# Side-chain changes in a minibinder against a Micromonosporaceae tail terminator

The target is the tail terminator from Micromonosporaceae.

Target sequence: MDLEDVVAELTTALAPTGLRVPPWGVERITPPAAVIALPERIDYDSTYGRGSDRWPDLPLVVLVGKPEARTSRKAVAAYADGSGPKSVKATLEAHTYTSCDSVRVAWAEFDNARYAGTDYLACIFHLDITGKGA

Starting binder sequence: SKRERKRRRTERMVRVLQELLADLQRKGLLSREQIDAFRQLIRALQNYLKDESRRNRRRAQRAYDRLVRLVGQLLAGDSGYHMFVNTFELVFG

Modelled complex:
């Protein structure tokens, strides 16, 4: 699995939610937005055939707005829902991937997140991704 | 646990910074000051892994701010750099 290709495909797959992944070089984030962080670890040879690698935790962080705003709480709940047009899980899992074999949204958590000195209400999606090893 | 995930993400960031530094040094793209900024941040993160004190957290933050200031324009198009930045903000932000 090539990380750049997977990230690019995740960015495309998110489009129906209206979330944009900011291009690198942007000075600030304009919510609602998604940012993608490094996978926590790589599990090699996740099958007896030794043909698959796994990233059990790739964080996709959705930033929605000021933590104290009622509109932020409503927005983040829509992205975190398991169904609906803004559902990150439903949207990412409906896409047909070519850069990997499968993407599963394993779990999500709410938190405040600080990016470039600004606090946001966030939902952190933990992606479980499998695909061909190197 | 949340703390264990934070440690694993920090370890991952150290590895990515080491790889990025090695690649850029091999290509001759870094000044001495930029190399020092990479090394300072790598050391600060390793120290934080040994002792997660507020002092070491602040030292890691300052080293990060310095690195971003010195290499941000050079690495503006580098996806690995930006994913490192997003990870740092997730853990330390």
């Amino acid at each position: 699995m090539d990380l750049e290709d997977v990230v690019a495909e995740l960015t495309t797959a998110l489009a129906p939610t209206g979330l944009r992944v900011p291009p690198w070089g942007v000075e600030r984030i304009t919510p609602p937005a998604a940012v993608i962080a490094l996978p926590e670890r790589i599990d090699y040879d996740s099958t007896y055939g030794r043909g698959s690698d796994r990233w059990p935790d790739l964080p996709l962080v959705v930033l929605v707005g000021k933590p104290e705003a009622r509109t932020s709480r409503k927005a983040v709940a829509a992205y975190a829902d398991g169904s609906g047009p803004k559902s990150v899980k439903a949207t990412l899992e409906a896409h047909t991937y070519t850069s990997c074999d499968s993407v599963r949204v394993a779990w999500a958590e709410f938190d405040n997140a600080r990016y470039a000195g600004t606090d946001y209400l966030a939902c952190i999606f933990h992606l479980d991704i499998t695909g061909k090893g190197a | 646990s949340k703390r264990e995930r934070k440690r694993r993400r920090t370890e991952r960031m150290v590895r990515v910074l080491q790889e990025l530094l090695a690649d850029l040094q091999r290509k001759g793209l870094l000044s001495r000051e930029q190399i020092d900024a990479f090394r300072q941040l790598i050391r600060a993160l390793q120290n934080y892994l040994k002792d997660e004190s507020r002092r070491n957290r602040r030292r890691a933050q300052r080293a990060y701010d310095r690195l971003v200031r010195l290499v941000g324009q050079l690495l503006a198009g580098d996806s690995g750099y930006h994913m490192f930045v997003n990870t740092f903000e997730l853990v330390f932000g």

All structures and effects on binding here are computed predictions, and none has been tested at the bench.

## Round 1: G77→N

G77→N makes no real difference to predicted binding. The glycine sits in a binder loop with no lasting hold on the target, and asparagine only grazes target W24, probably too lightly to matter. The starting design remains the running best.

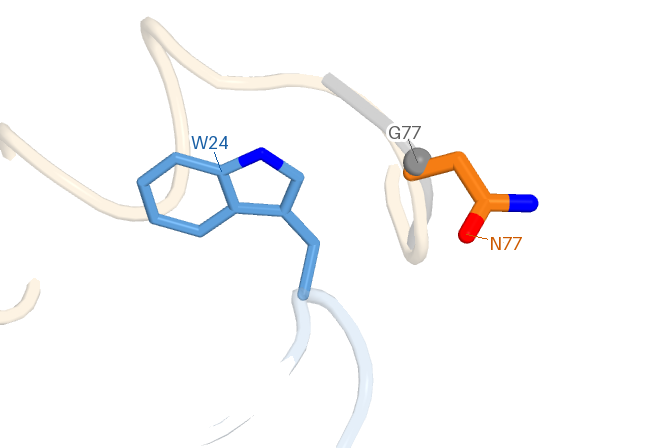
G77→N near target W24, with the old residue in gray, the new one in orange and the target's in blue. Only one of the repeated predictions is pictured each time, with dashes for its possible hydrogen bonds; the text counts only contacts that most of the models share.

## Round 2: R5→F and F84→Y

With R5→F and F84→Y, the binder is predicted to grip the target worse. In helix 1, binder R5 lies against target W107 and forms a salt bridge with target E109, and phenylalanine keeps neither contact. Position 84, in helix 4, only skims target L38 with either ring.

Binder L90 also slips from target P59 and I124 to V61. Losing the arginine is the likelier cause, but the pair leaves that unproven. Neither change is kept.

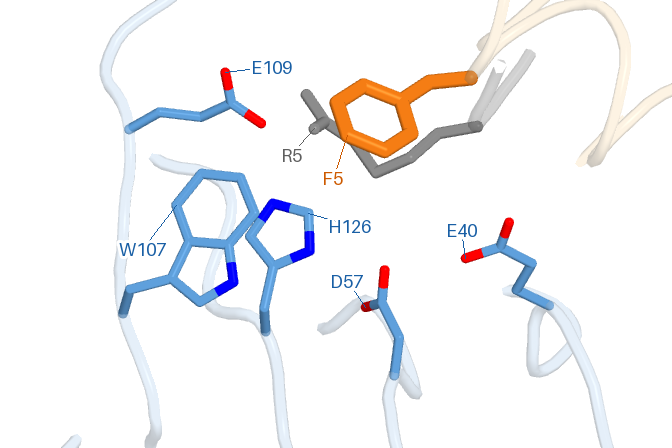
R5→F with target E40, D57, W107, E109 and H126.

## Round 3: E89→Q

With E89→Q installed, expect an equivalent binder. Both side chains rest against target Y115 from helix 4. Glutamine is nearly the same shape as glutamate, which suggests this contact doesn't need a negative charge. The running best keeps E89.

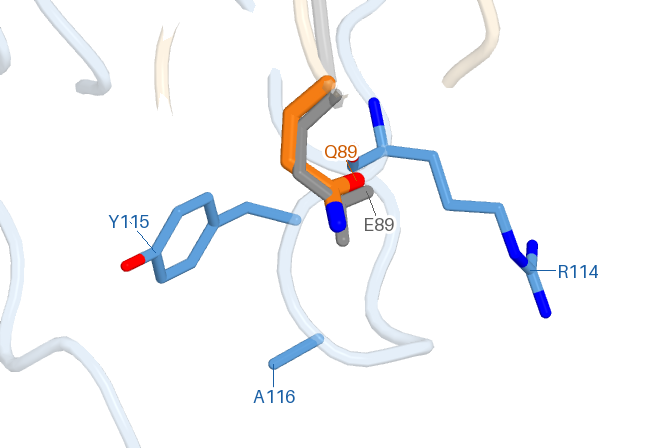
E89→Q beside target R114, Y115 and A116.

## Round 4: V68→R and S79→A

The double mutant V68→R, S79→A is classed as affinity-enhancing in the prediction. In helix 4, binder S79 meets only target E4, whereas alanine nestles against target L3, E4 and W24. A methyl group plausibly suits that partly greasy patch better than a hydroxyl, and alanine also favors helices.

In helix 3, binder V68 is out of contact, and arginine just brushes target E27. Elsewhere, binder E89 gains a hydrogen bond to the backbone of target A116. Neither change can claim the credit alone, and both go into the new running best.

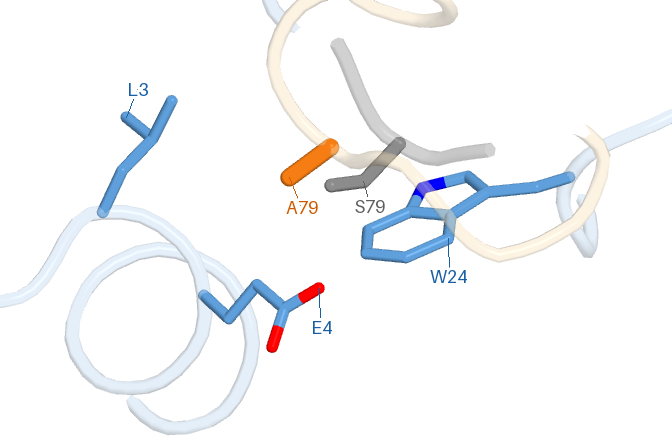
S79→A with target L3, E4 and W24.

## Round 5: Q61→R

Q61→R doesn't move predicted binding. Neither side chain engages the target from this spot in helix 3, so the added charge has no partner there. Binder G93 loses its backbone hydrogen bond to target R114 at no evident cost, and the change is not carried forward.

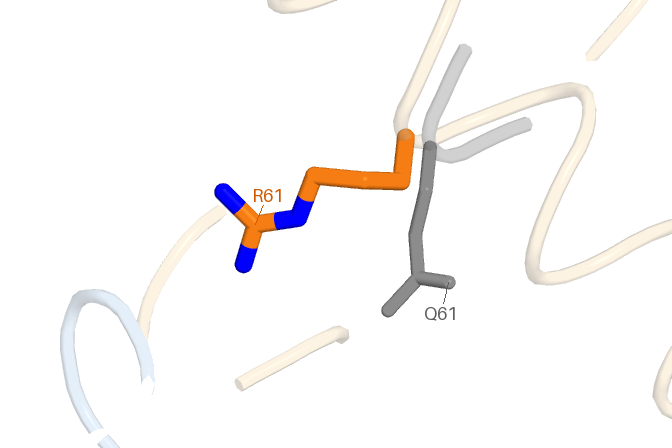
Q61→R, with no target residue near enough to show.

## Round 6: K50→R

With K50→R, the modeled grip is about the same. This swaps one positive side chain for another in helix 2, and neither reaches the target. The running best stays put.

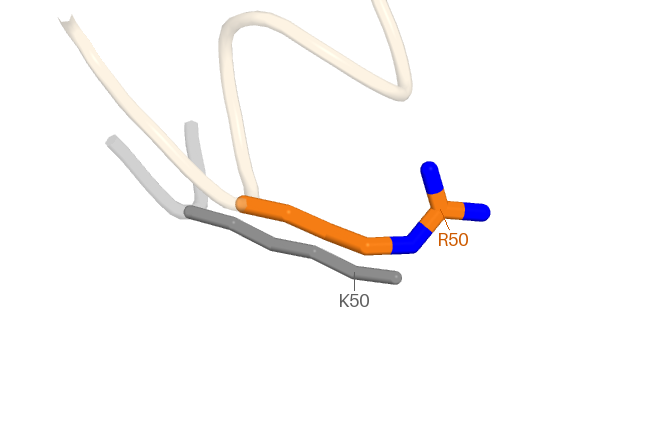
K50→R, with no target residue in range of the view.

## Round 7: A76→E

Install A76→E and the prediction is an inferior binder. The loop alanine lightly touches target W24, while glutamate makes a salt bridge with target R28. However, binder N86 loses both its hydrogen bond and its packing with target Y115.

One reading is that a salt bridge from a loop, competing with water, cannot repay what helix 4 gives up. The running best keeps A76.

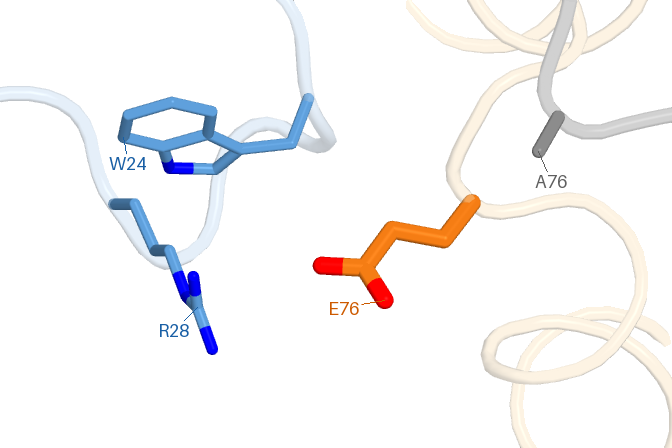
A76→E with target W24 and R28.

## Round 8: R12→Y

For R12→Y, the computed verdict is strongly affinity-reducing. From helix 1, binder R12 stretches along target L38 and I42, while tyrosine leans on target P39 instead. Binder N86 also stops packing with target Y115, and binder L90 with target V61.

A stiff ring probably can't follow the path of a flexible arginine, and it removes a positive charge near target E40. The change is dropped.

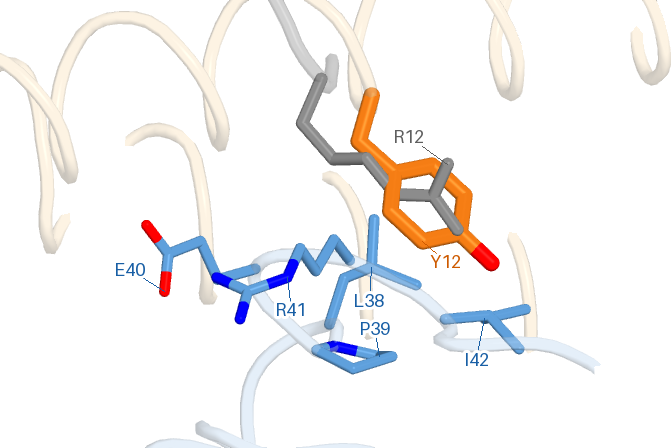
R12→Y along target L38, P39, E40, R41 and I42.

## Round 9: G93→Y

G93→Y severely impairs predicted binding. G93 is the binder's last residue, and its backbone hydrogen-bonds to target R114 and to the backbone of target G117. Tyrosine lies against R114 but gives up those bonds.

Glycine's small size and flexibility may be what let the chain end settle here. Since the R114 bond also disappears in round 5 with no clear penalty, that loss alone is unlikely to be the explanation. G93 stays.

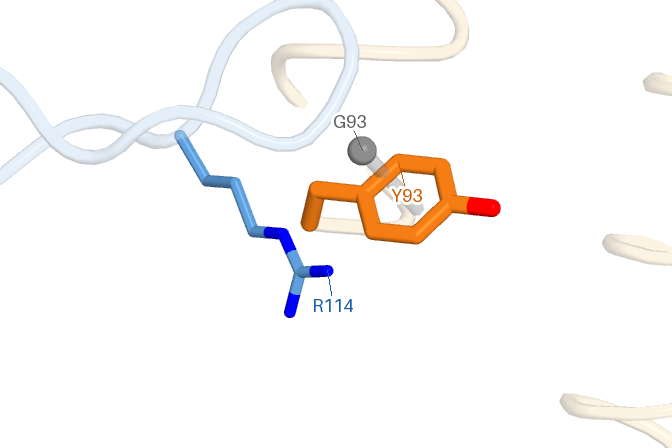
G93→Y next to target R114.

## Round 10: M83→A

With M83→A, the binder is predicted to grip the target better. Binder M83 reaches from helix 4 to target L3, V7, A37 and L38, and alanine keeps only L38. Meanwhile, binder R5 regains target W107 and binder R8 regains its salt bridge with target E40, though those contacts also return in losing designs.

The contacts therefore don't really explain the gain. Perhaps methionine crowds this site and alanine lets the helix sit more comfortably. A83 joins R68 and A79 in the running best.

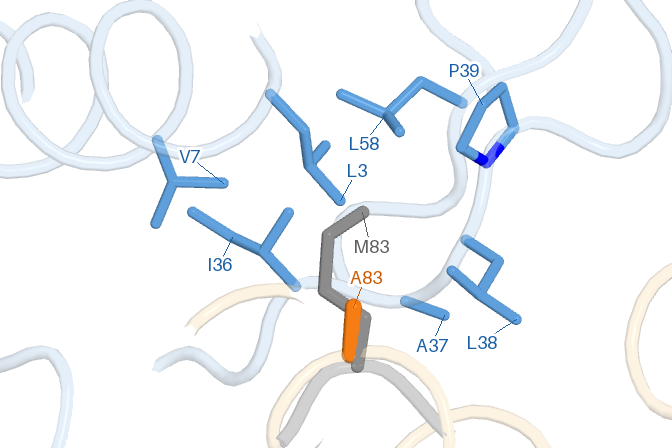
M83→A among target residues including L3, V7, A37 and L38.

## Round 11: L67→V

With L67→V in place, the binder is expected to be about as good as the running best. Neither residue contacts the target from helix 3, and the fold seems to tolerate the shorter side chain. L67 is retained.

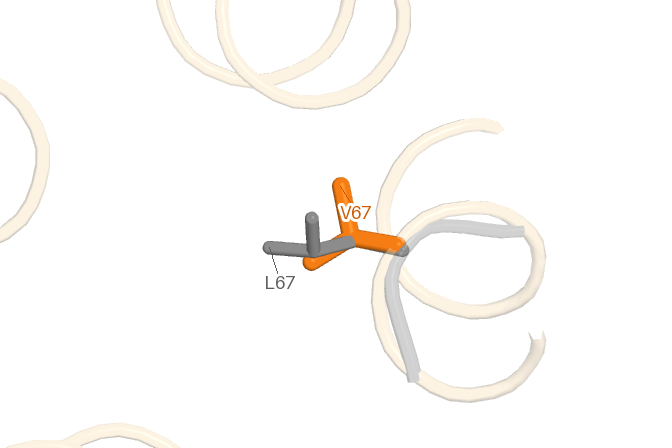
L67→V, with no target residue close enough to appear.

## Round 12: E89→R

The E89→R mutant comes out as strongly affinity-reducing in the prediction. Binder E89 rests on target Y115 and hydrogen-bonds to the backbone of target A116. Arginine keeps the Y115 contact and adds a salt bridge to target E27, but loses the backbone bond.

Glutamine is tolerated in round 3, albeit in the starting design, so simply losing the negative charge is an unlikely cause. Glutamate and glutamine are similar in size and can both accept hydrogen bonds, whereas arginine is a longer, positive donor that may not fit. The running best keeps E89.

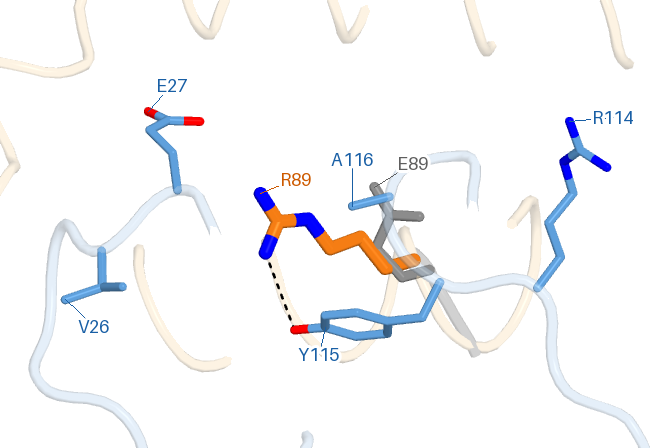
E89→R with target V26, E27, R114, Y115 and A116.

## Round 13: L75→G

L75→G weakens predicted binding. Neither residue has a lasting contact with the target, so the interface offers no explanation. Glycine may loosen helix 3 or remove packing within the binder, and the change is set aside.

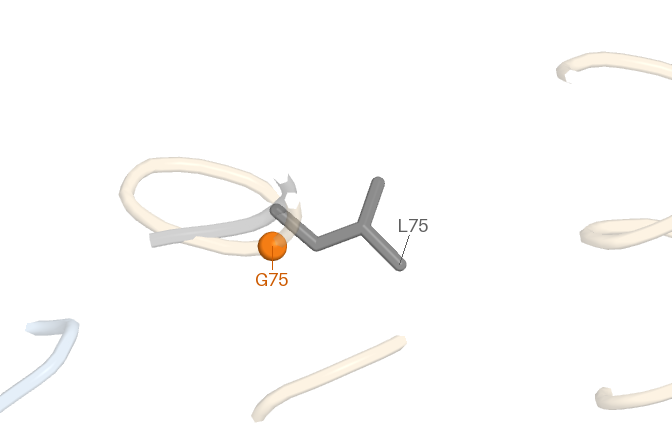
L75→G, with no target residue nearby to draw.

## Round 14: R9→W

With R9→W, the modeled grip is far better. In helix 1, binder R9 lies against target E40 and forms a salt bridge with target D57. Tryptophan instead settles onto target A37, P59 and I124, and covering that nonpolar patch with a broad ring is probably worth more than the charge pair.

Other helix 1 contacts shift too. Binder K2 gains a hydrogen bond to the backbone of target N112, binder R5 moves its packing from target W107 to E109, and binder R8 lets go of target E40. W9 is carried into the running best.

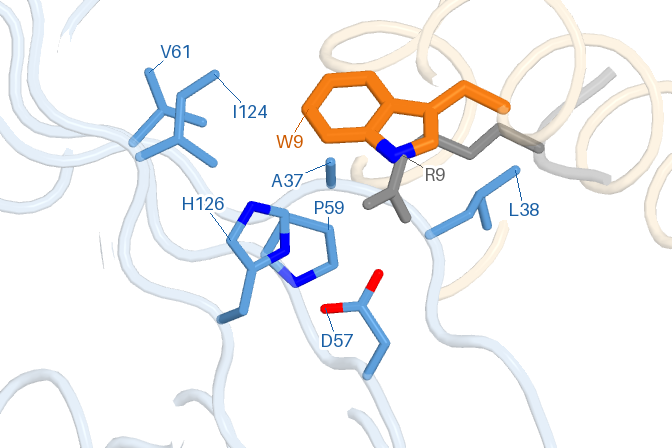
R9→W among target residues including A37, D57, P59 and I124.

## Round 15: G77→D

With G77→D installed, the prediction is an equivalent binder. The loop glycine's faint contact with target W24 disappears, and aspartate finds no partner. Binder W9 loses target A37 and binder F84 loses target L38, apparently at little cost. As with asparagine, the position looks tolerant, and G77 stays.

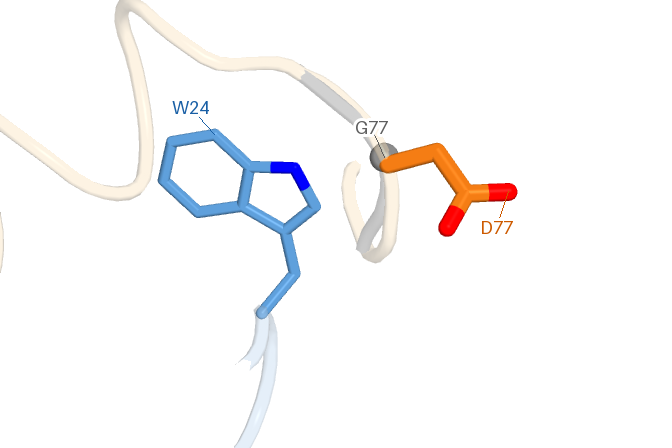
G77→D near target W24.

## Round 16: R5→E

R5→E is classed as strongly affinity-reducing in the prediction. Binder R5 now forms salt bridges with target E109 and D111 and lies against E109 and I124. Glutamate loses all of this and puts a negative charge beside E109.

Binder K2 also loses its bond to target N112, and binder W9 comes off target A37 and I124, suggesting that repulsion unsettles this end of helix 1. That fits round 2, where phenylalanine also forfeits the E109 salt bridge. R5 is kept.

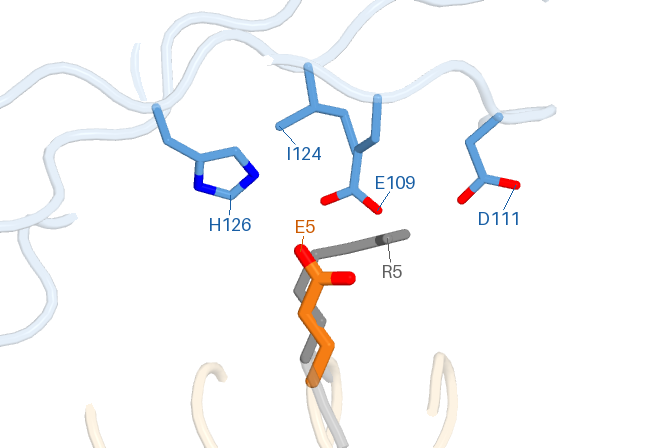
R5→E with target E109, D111, I124 and H126.

## The overall best: R9→W, V68→R, S79→A and M83→A

The design from round 14 is the overall best. It is predicted to bind far better than the starting design, and its interface is modeled with confidence.

Final binder sequence: SKRERKRRWTERMVRVLQELLADLQRKGLLSREQIDAFRQLIRALQNYLKDESRRNRRRAQRAYDRLRRLVGQLLAGDAGYHAFVNTFELVFG

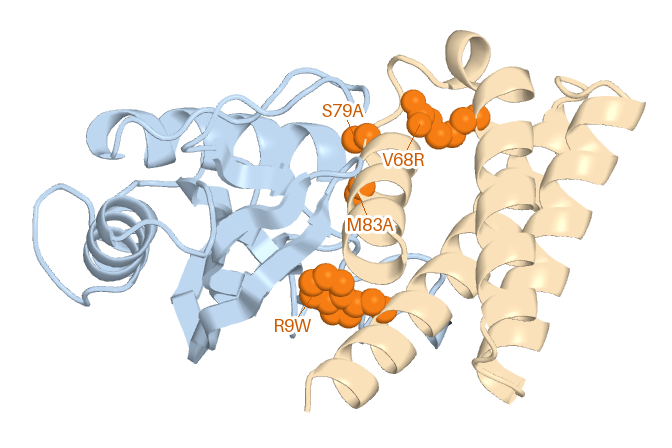
The final complex, with the target in pale blue, the binder in pale orange and the side chains that differ from the start as orange spheres.

## What this target wants from a binder

On helix 1, the predictions favor long, positive side chains flanking a large aromatic one. Binder K2 and R5 face the target's acidic E109 and D111, binder R12 pairs with target E40 and D57, and binder W9 covers target A37, P59 and I124 between them. Farther along, binder M13 and V16 meet target L38, and binder E19 pairs with target R41.

On helix 4, they favor small residues: alanine at 83 against target L38, and alanine at 79 against target L3, E4 and W24, though A79 is only tested together with R68. Binder N86 and T87, never varied here, hydrogen-bond to the target backbone at I36 and L38. Position 89 suits glutamate or glutamine beside target Y115, and a terminal glycine lets the binder's backbone reach target R114 and G117.

The predictions disfavor an acid at binder position 5 or 76, tyrosine at 12 or 93, arginine at 89 and glycine at 75. The changes tried at 50, 61, 67 and 77 offer nothing. A new salt bridge is not enough by itself, since those from positions 76 and 89 both come with lost hydrogen bonds and weaker predicted binding.